Engineer: The target is a nitrogenase/oxidoreductase component 1 domain-containing protein from a Methanosarcinales archaeon.

Target sequence: MIAGACPIGVENTDLFLDNVSELTGRPVPVELRQNRGRLIDAIIDVQFKVAQKKVAIFADPDVASGMARFVHELWMDPAIVATGTESKEFVKDVQAIASQTGHEIEIIPGCDLYELHEAIKRVGVDLLMGNTHGKVIADDEKIAFARLGFPVYDRVGYQRIPIIGYNGGINLVDRIANAILDHGDA

Starting minibinder: SDELEELVEELKEAGESGDDIDFEELAEELKQLPALADKDDDSDGSDDVLDVIVDIVMFLFENPSSDDASMLDIFRSVMSFLVENRKRRRSH

Structure prediction before any mutation:
């Protein structure tokens, strides 16, 4: 289960729900279609604030690949997509995203924090999405930081904010845009 | 099946009352989907089992957890079951 296994963002959630609908013969409820519309509105609302910014993503494999497609949906550039896990499936998934979207993505499976930091210095990004351990990298490189994954222990409440589905996508839009706004006031 | 229907009712009650849902436990319970489907007279993934699975999926999208790992485990179990169920139906 590649693109439909991690329903983060519009297309990934569409694909997952369409697959369930096809496999079961049951329709997707109206309430979820309305949630989809709200996510699209949220994306449009932040476009001029986030468009074309470069993003580094460091997360578990499925979340990282899902976020890569969602970052693209925000008109952003998923320039680095990395995970701590060695996984050929992860590489294949992100390669497919790069091919479909035209982005040039540095794909790093089995990535530690040192390798992530070196890639950020080499590539240059505007935003790092990762757990609390990534905060040090973002501070050192003076880039925006949005918390994603586990652990997050330097702020309160992130463990209670879902990122899955259309409603989770709205939470992510707000998190990404505010990270950029909070940082980029220079 | 009665076990699956009870699970759906428990989820609906927890959602209505605002009680915390143990998504890690739910993920482990859903790994029993093949065994639960085999206990029904409709061992090949009947309409009853598919209705329950749809109810669970729709509930989770309306009441998502911030526990990404548990949510992904649940979705993997559901999708794996649905794909294998279709293969069984087509192999007959």
């Amino acid at each position: 289960m590649i693109a439909g296994a991690c329903p983060i963002g519009v297309e990934n959630t569409d694909l997952f729900l369409d697959n369930v609908s096809e496999l079961t013969g049951r329709p997707v409820p109206v309430e979820l279609r309305q949630n989809r519309g709200r996510l699209i509105d949220a994306i449009i609302d932040v476009q001029f604030k986030v468009a074309q910014k470069k993003v580094a993503i460091f997360a578990d494999p499925d979340v990282a690949s899902g976020m890569a497609r969602f970052v693209h949906e925000l008109w952003m550039d998923p320039a680095i997509v990395a995970t701590g896990t060695e996984s050929k499936e992860f590489v294949k998934d992100v390669q497919a995203i790069a091919s479909q979207t035209g982005h040039e993505i540095e794909i790093i499976p089995g990535c530690d924090l040192y390798e992530l930091h070196e890639a950020i210095k080499r590539v240059g990004v505007d935003l790092l999405m990762g757990n609390t351990h990534g905060k040090v990298i973002a501070d050192d490189e003076k880039i925006a930081f949005a918390r994603l994954g586990f652990p997050v222990y330097d702020r309160v409440g992130y463990q209670r904010i879902p990122i899955i589905g259309y409603n989770g996508g709205i939470n992510l839009v707000d998190r990404i845009a505010n990270a950029i706004l909070d940082h980029g006031d220079a | 099946s009665d076990e699956l229907e009870e699970l759906v009712e428990e989820l609906k009650e927890a959602g209505e009352s605002g009680d915390d849902i143990d998504f890690e436990e739910l993920a482990e319970e859903l790994k029993q989907l093949p065994a639960l489907a085999d206990k029904d007279d409709d061992s090949d993934g009947s309409d009853d089992v598919l209705d329950v699975i749809v109810d669970i999926v729709m509930f989770l999208f309306e009441n998502p957890s911030s526990d990404d790992a548990s949510m992904l485990d649940i979705f993997r179990s559901v999708m794996s079951f649905l794909v294998e169920n279709r293969k069984r139906r087509r192999s007959h």

Analyst: All structures and binding effects here come from computation rather than measurement.

Engineer: The first design is V57I/E62I, in binder helix 3. V57 grazes target F16 and L17, while E62 sits near the like-charged target E31. What happens?

Analyst: Computed binding goes down sharply, and no reliable pose emerges. Either substitution could be responsible.

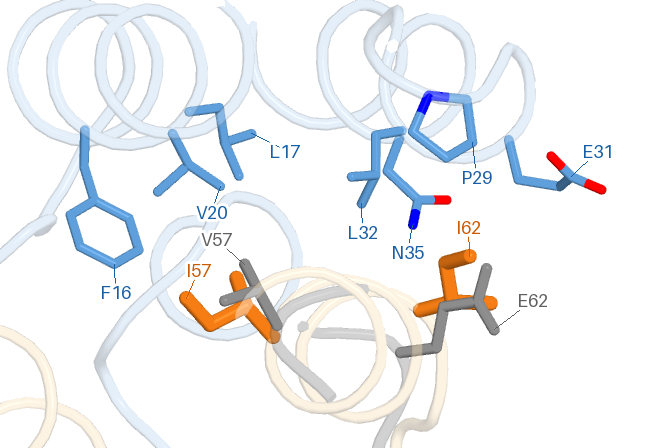
V57I/E62I near target F16, L17 and E31, with old side chains gray, new ones orange and target residues blue. Throughout, dashed lines are the polar contacts of just the one model drawn; the text counts only contacts that most of the models share.

Engineer: What about S66P/L72M? Loop residue S66 lies against target Q159, R160 and I161, hydrogen-bonding to the Q159 backbone. L72, in helix 4, touches target C6.

Analyst: The pair is expected to enhance affinity, and this design becomes the incumbent. P66 keeps the packing without the hydrogen bond, and M72 adds contact with target D62. Proline may stiffen the loop and methionine may reach further, but their contributions can't be separated.

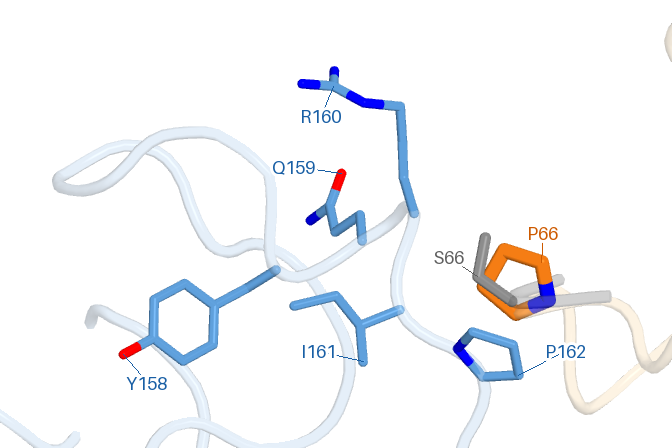
S66P beside target Q159, R160 and I161.

Engineer: And E62I alone? In the incumbent, E62 touches target L32 and hydrogen-bonds to target N35.

Analyst: It is predicted to be very harmful, leaving no dependable pose. Isoleucine's side chain cannot hydrogen-bond, which may matter here.

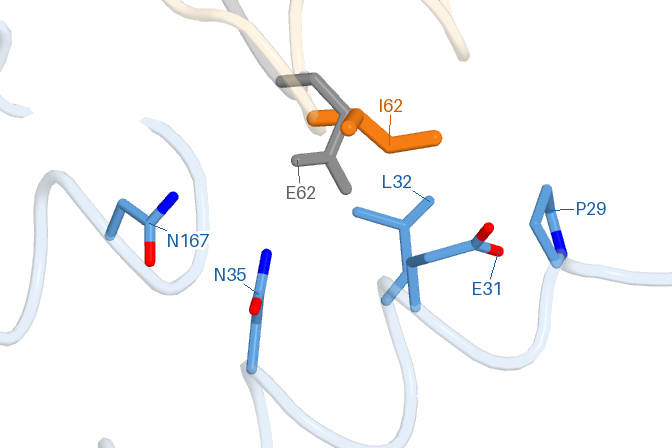
E62I near target E31, L32 and N35.

Engineer: R86, in helix 4, touches target L23 and forms a salt bridge and a hydrogen bond with target E22. How does R86H fare?

Analyst: Computed binding holds about level, so the incumbent stays. Histidine retains only the L23 contact, suggesting the links to E22 are dispensable.

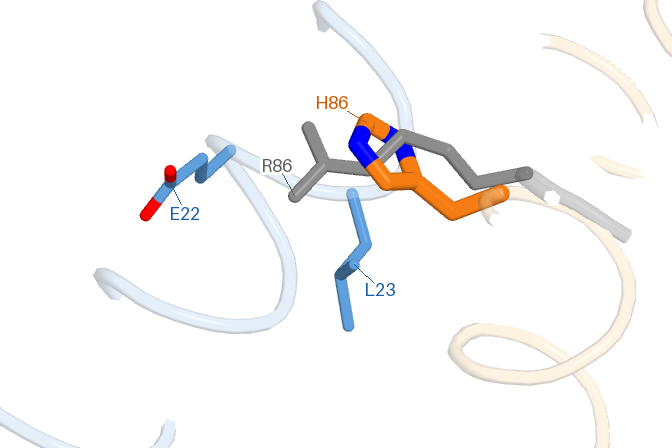
R86H beside target E22 and L23.

Engineer: Take D47I/F61A, in helix 3. D47 makes a backbone hydrogen bond to target R26, and F61 nestles among target P7, T13, F16, L17, L32 and G165.

Analyst: That design is far inferior by the score and cannot be placed reliably. Emptying a largely hydrophobic pocket is a plausible cause, though D47I may contribute.

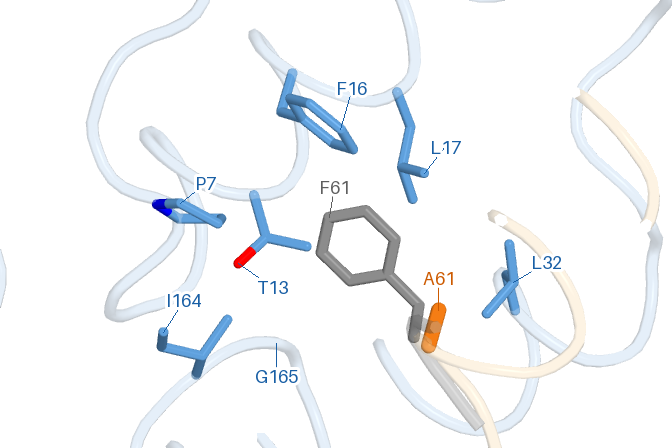
F61A amid target P7, F16, L17 and L32.

Engineer: What does M58F/R89K do? M58, in helix 3, touches target P29 and E31. R89, in helix 4, hydrogen-bonds to the backbone of target L23.

Analyst: It is predicted to be harmless but no advance, and isn't kept. F58 spreads over target L17, P27, V28, P29 and L32, while K89 has no lasting partner. Binder D47 and L50 lose contacts too, perhaps offsetting the ring's packing.

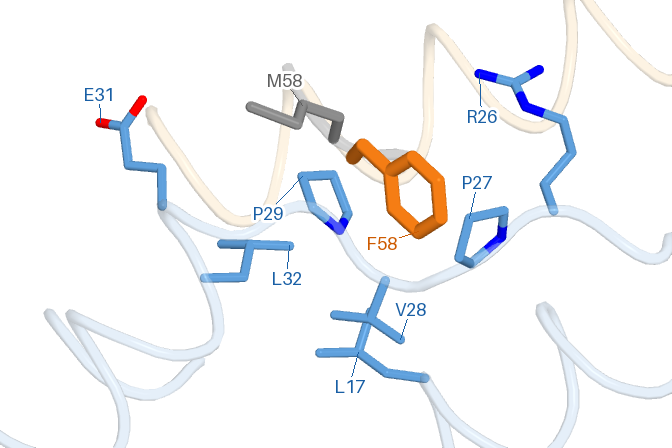
M58F near target L17, P29 and L32.

Engineer: And E62D, shortening the glutamate that meets target L32 and N35?

Analyst: Computed binding goes down. Aspartate keeps the charge but scarcely reaches either partner, so length seems to matter.

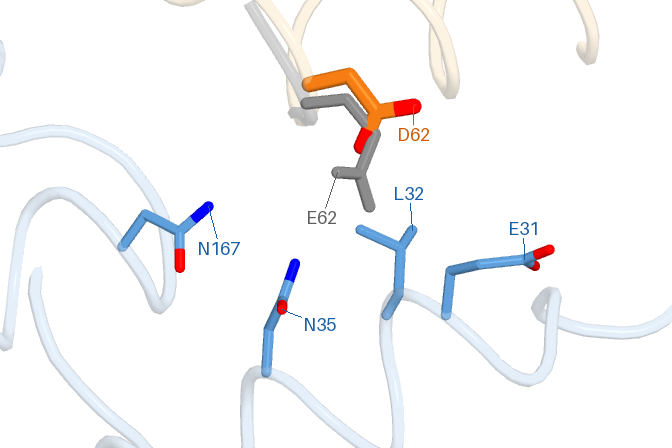
E62D beside target L32 and N35.

Engineer: M79, in helix 4, rests against target I2, F16 and N19. What about M79L?

Analyst: It is expected to reduce affinity. Leucine keeps target I2 and F16 but trades N19 for A5. Its branched shape may fit less well than flexible methionine.

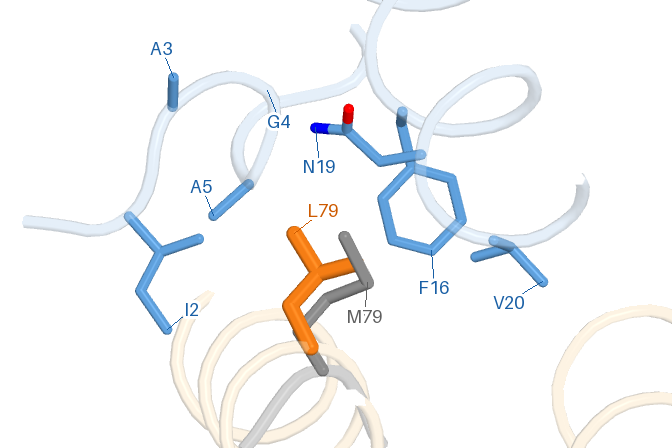
M79L near target I2, A5, F16 and N19.

Engineer: V57 touches target V20 in the incumbent. What follows from V57A?

Analyst: Computed binding falls steeply. Alanine makes no persistent target contact, and binder L50 loses target T24. Valine's bulk probably helps seat helix 3.

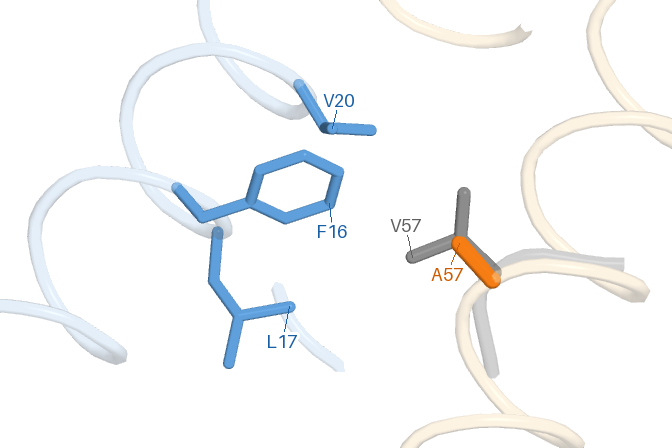
V57A facing target F16, L17 and V20.

Engineer: And V57M, putting a longer side chain by target V20?

Analyst: That is predicted to be very harmful too. Methionine meets target F16 instead of V20. With smaller and larger replacements both disfavored, the space appears closely matched to valine.

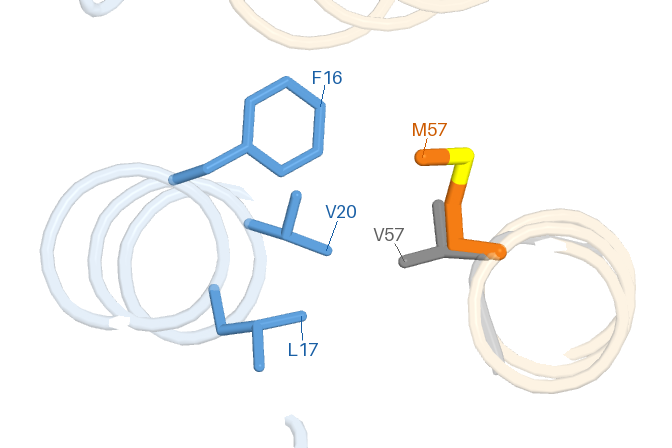
V57M facing target F16, L17 and V20.

Engineer: F61Y adds a hydroxyl to the ring lying among target F16, L17, L32 and their neighbors. What is its effect?

Analyst: It is expected to reduce affinity greatly, and the pose becomes uncertain. The pocket may lack room or a hydrogen-bonding partner for a buried hydroxyl.

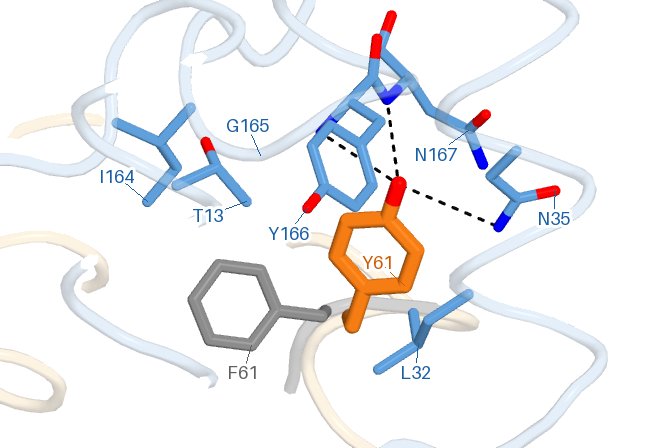
F61Y near target T13, L32 and G165.

Engineer: Consider L50V/V83K. L50, in helix 3, contacts target T24 and R26, and V83, in helix 4, contacts target L23.

Analyst: The design roughly ties by the score, leaving the incumbent in place. Both new residues keep those partners. Lysine's hydrocarbon stem may stand in for valine.

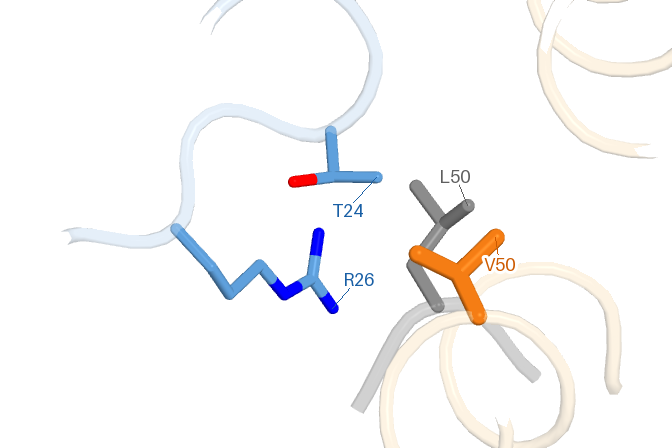
L50V beside target T24 and R26.

Engineer: V54, in helix 3, also leans on target T24 and R26. How does V54N compare?

Analyst: It is far inferior by the score. Asparagine keeps both contacts and hydrogen-bonds to T24, and binder D55 gains a salt bridge to target R26. However, binder D47 and L50 lose their hold on that arginine. The new bonds may not repay the cost of burying a polar amide.

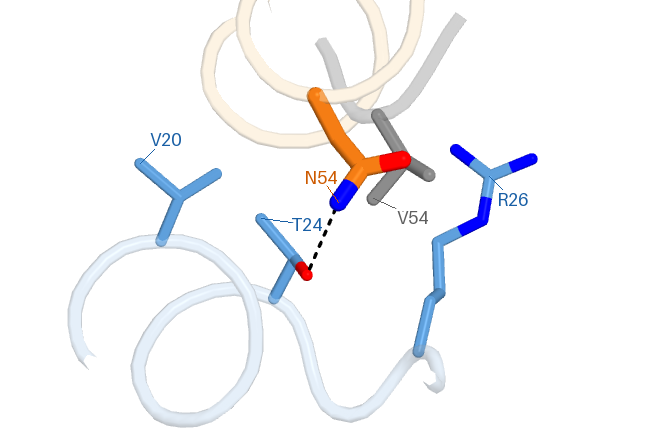
V54N near target V20, T24 and R26.

Engineer: What about V83S, at the valine touching target L23?

Analyst: Computed binding goes down. Serine only brushes L23. Since lysine is tolerated alongside L50V, this position probably needs enough hydrocarbon to reach the target's leucine.

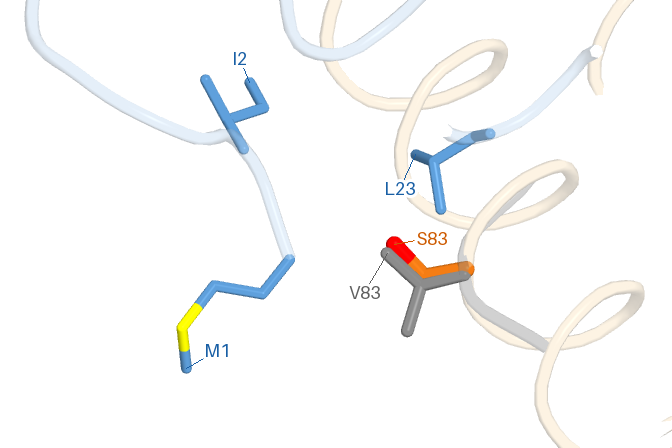
V83S near target I2 and L23.

Engineer: And E62I/D68N? E62 meets target L32 and N35, while D68, in helix 4, touches target V63 and I163.

Analyst: Together they are predicted to be very harmful, and the binder shifts position. I62 lies against target P29, E31 and L32. N68 touches target Q159, I161 and P162 and hydrogen-bonds to the backbones of Q159 and I163. E62I alone is damaging enough to account for the outcome, so the effect of D68N is unclear.

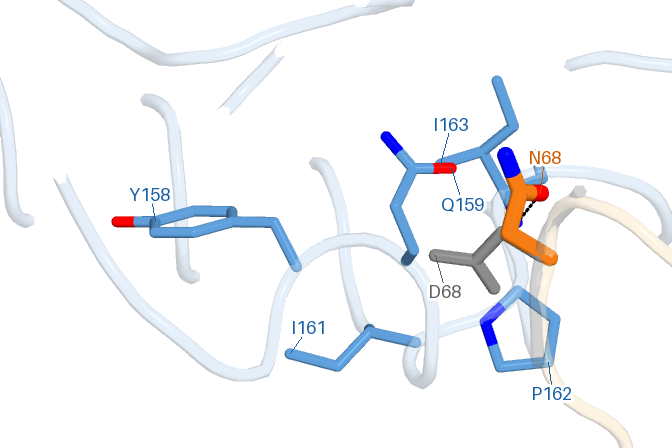
D68N near target Q159, P162 and I163, with the old binder laid onto the new pose.

Engineer: How about L82F/R86K, in helix 4? L82 sits against target V20, L23 and T24, and R86 engages target E22 and L23.

Analyst: Computed binding drops a long way, with no trustworthy pose. Position 86 tolerates histidine, so crowding by F82 seems the likelier cause, but neither substitution is isolated.

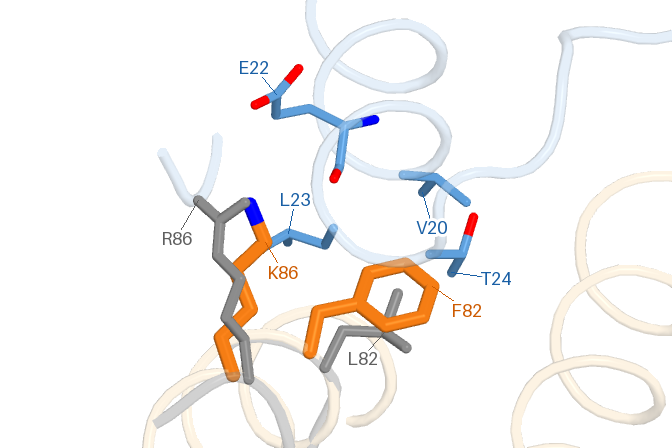
L82F/R86K near target V20, E22, L23 and T24, with the variant laid onto the earlier design's pose.

Engineer: A27, in binder helix 2, has no stable contact with the target. What does A27L do?

Analyst: It is predicted to be helpful and joins the incumbent. Leucine makes no stable target contact either. Elsewhere, binder D68 gains target I164, binder M72 gains target P7, and binder E62 comes near the like-charged target E31. Leucine might steady the binder's fold, but the contacts don't establish why it helps.

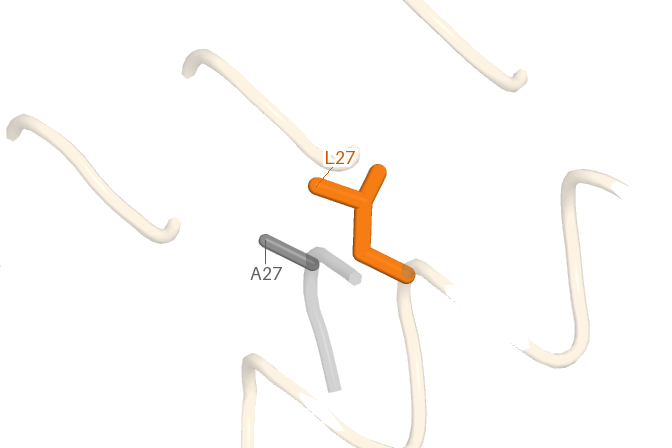
A27L, with no target residue close enough to draw.

Engineer: And E62I in this background? E62 now sits near target E31, touches target L32 and makes a backbone hydrogen bond to target N167.

Analyst: Again it is expected to reduce affinity greatly, with no credible pose. Whatever glutamate contributes seems to outweigh any repulsion from E31.

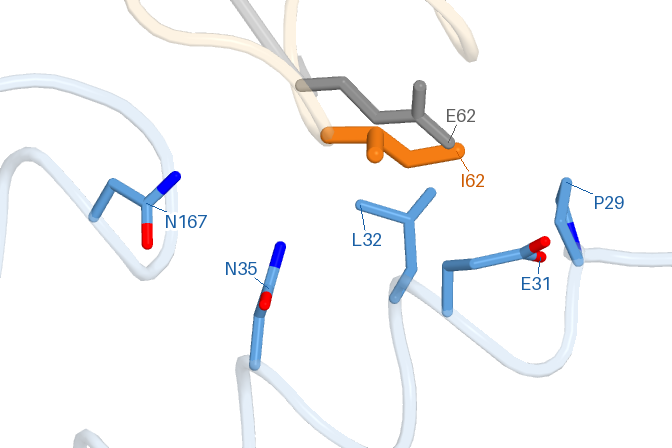
E62I near target E31, L32 and N167.

Engineer: Which design is best overall?

Analyst: The one carrying A27L/S66P/L72M, which is superior to the start by the score and has a confidently predicted interface.

Final sequence: SDELEELVEELKEAGESGDDIDFEELLEELKQLPALADKDDDSDGSDDVLDVIVDIVMFLFENPSPDDASMMDIFRSVMSFLVENRKRRRSH

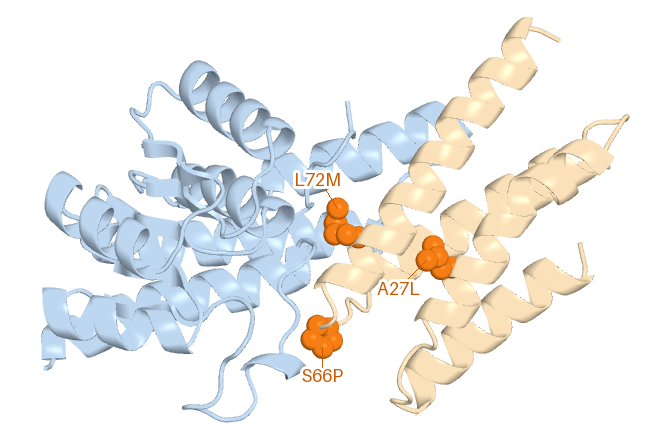
The final complex, with the target pale blue, the binder pale orange and A27L/S66P/L72M as orange spheres.

Engineer: What does this target want from a binder?

Analyst: The predictions favor a closely fitted hydrophobic face on helices 3 and 4. That means phenylalanine at binder position 61, in the pocket around target F16, L17 and L32, with valines at 54 and 57, methionine at 79, probably leucine at 82, and enough hydrocarbon at 83 to reach target L23. Position 62 does best with glutamate, apparently for its length and polarity. They also favor binder P66 and M72 as a pair, and leucine at 27, away from the interface.

Binder positions 50, 58, 86 and 89 appear more forgiving. The predictions argue against resizing 57, adding a hydroxyl at 61, putting small polar residues at 54 or 83, and shortening E62 or replacing it with isoleucine, despite the like charge nearby.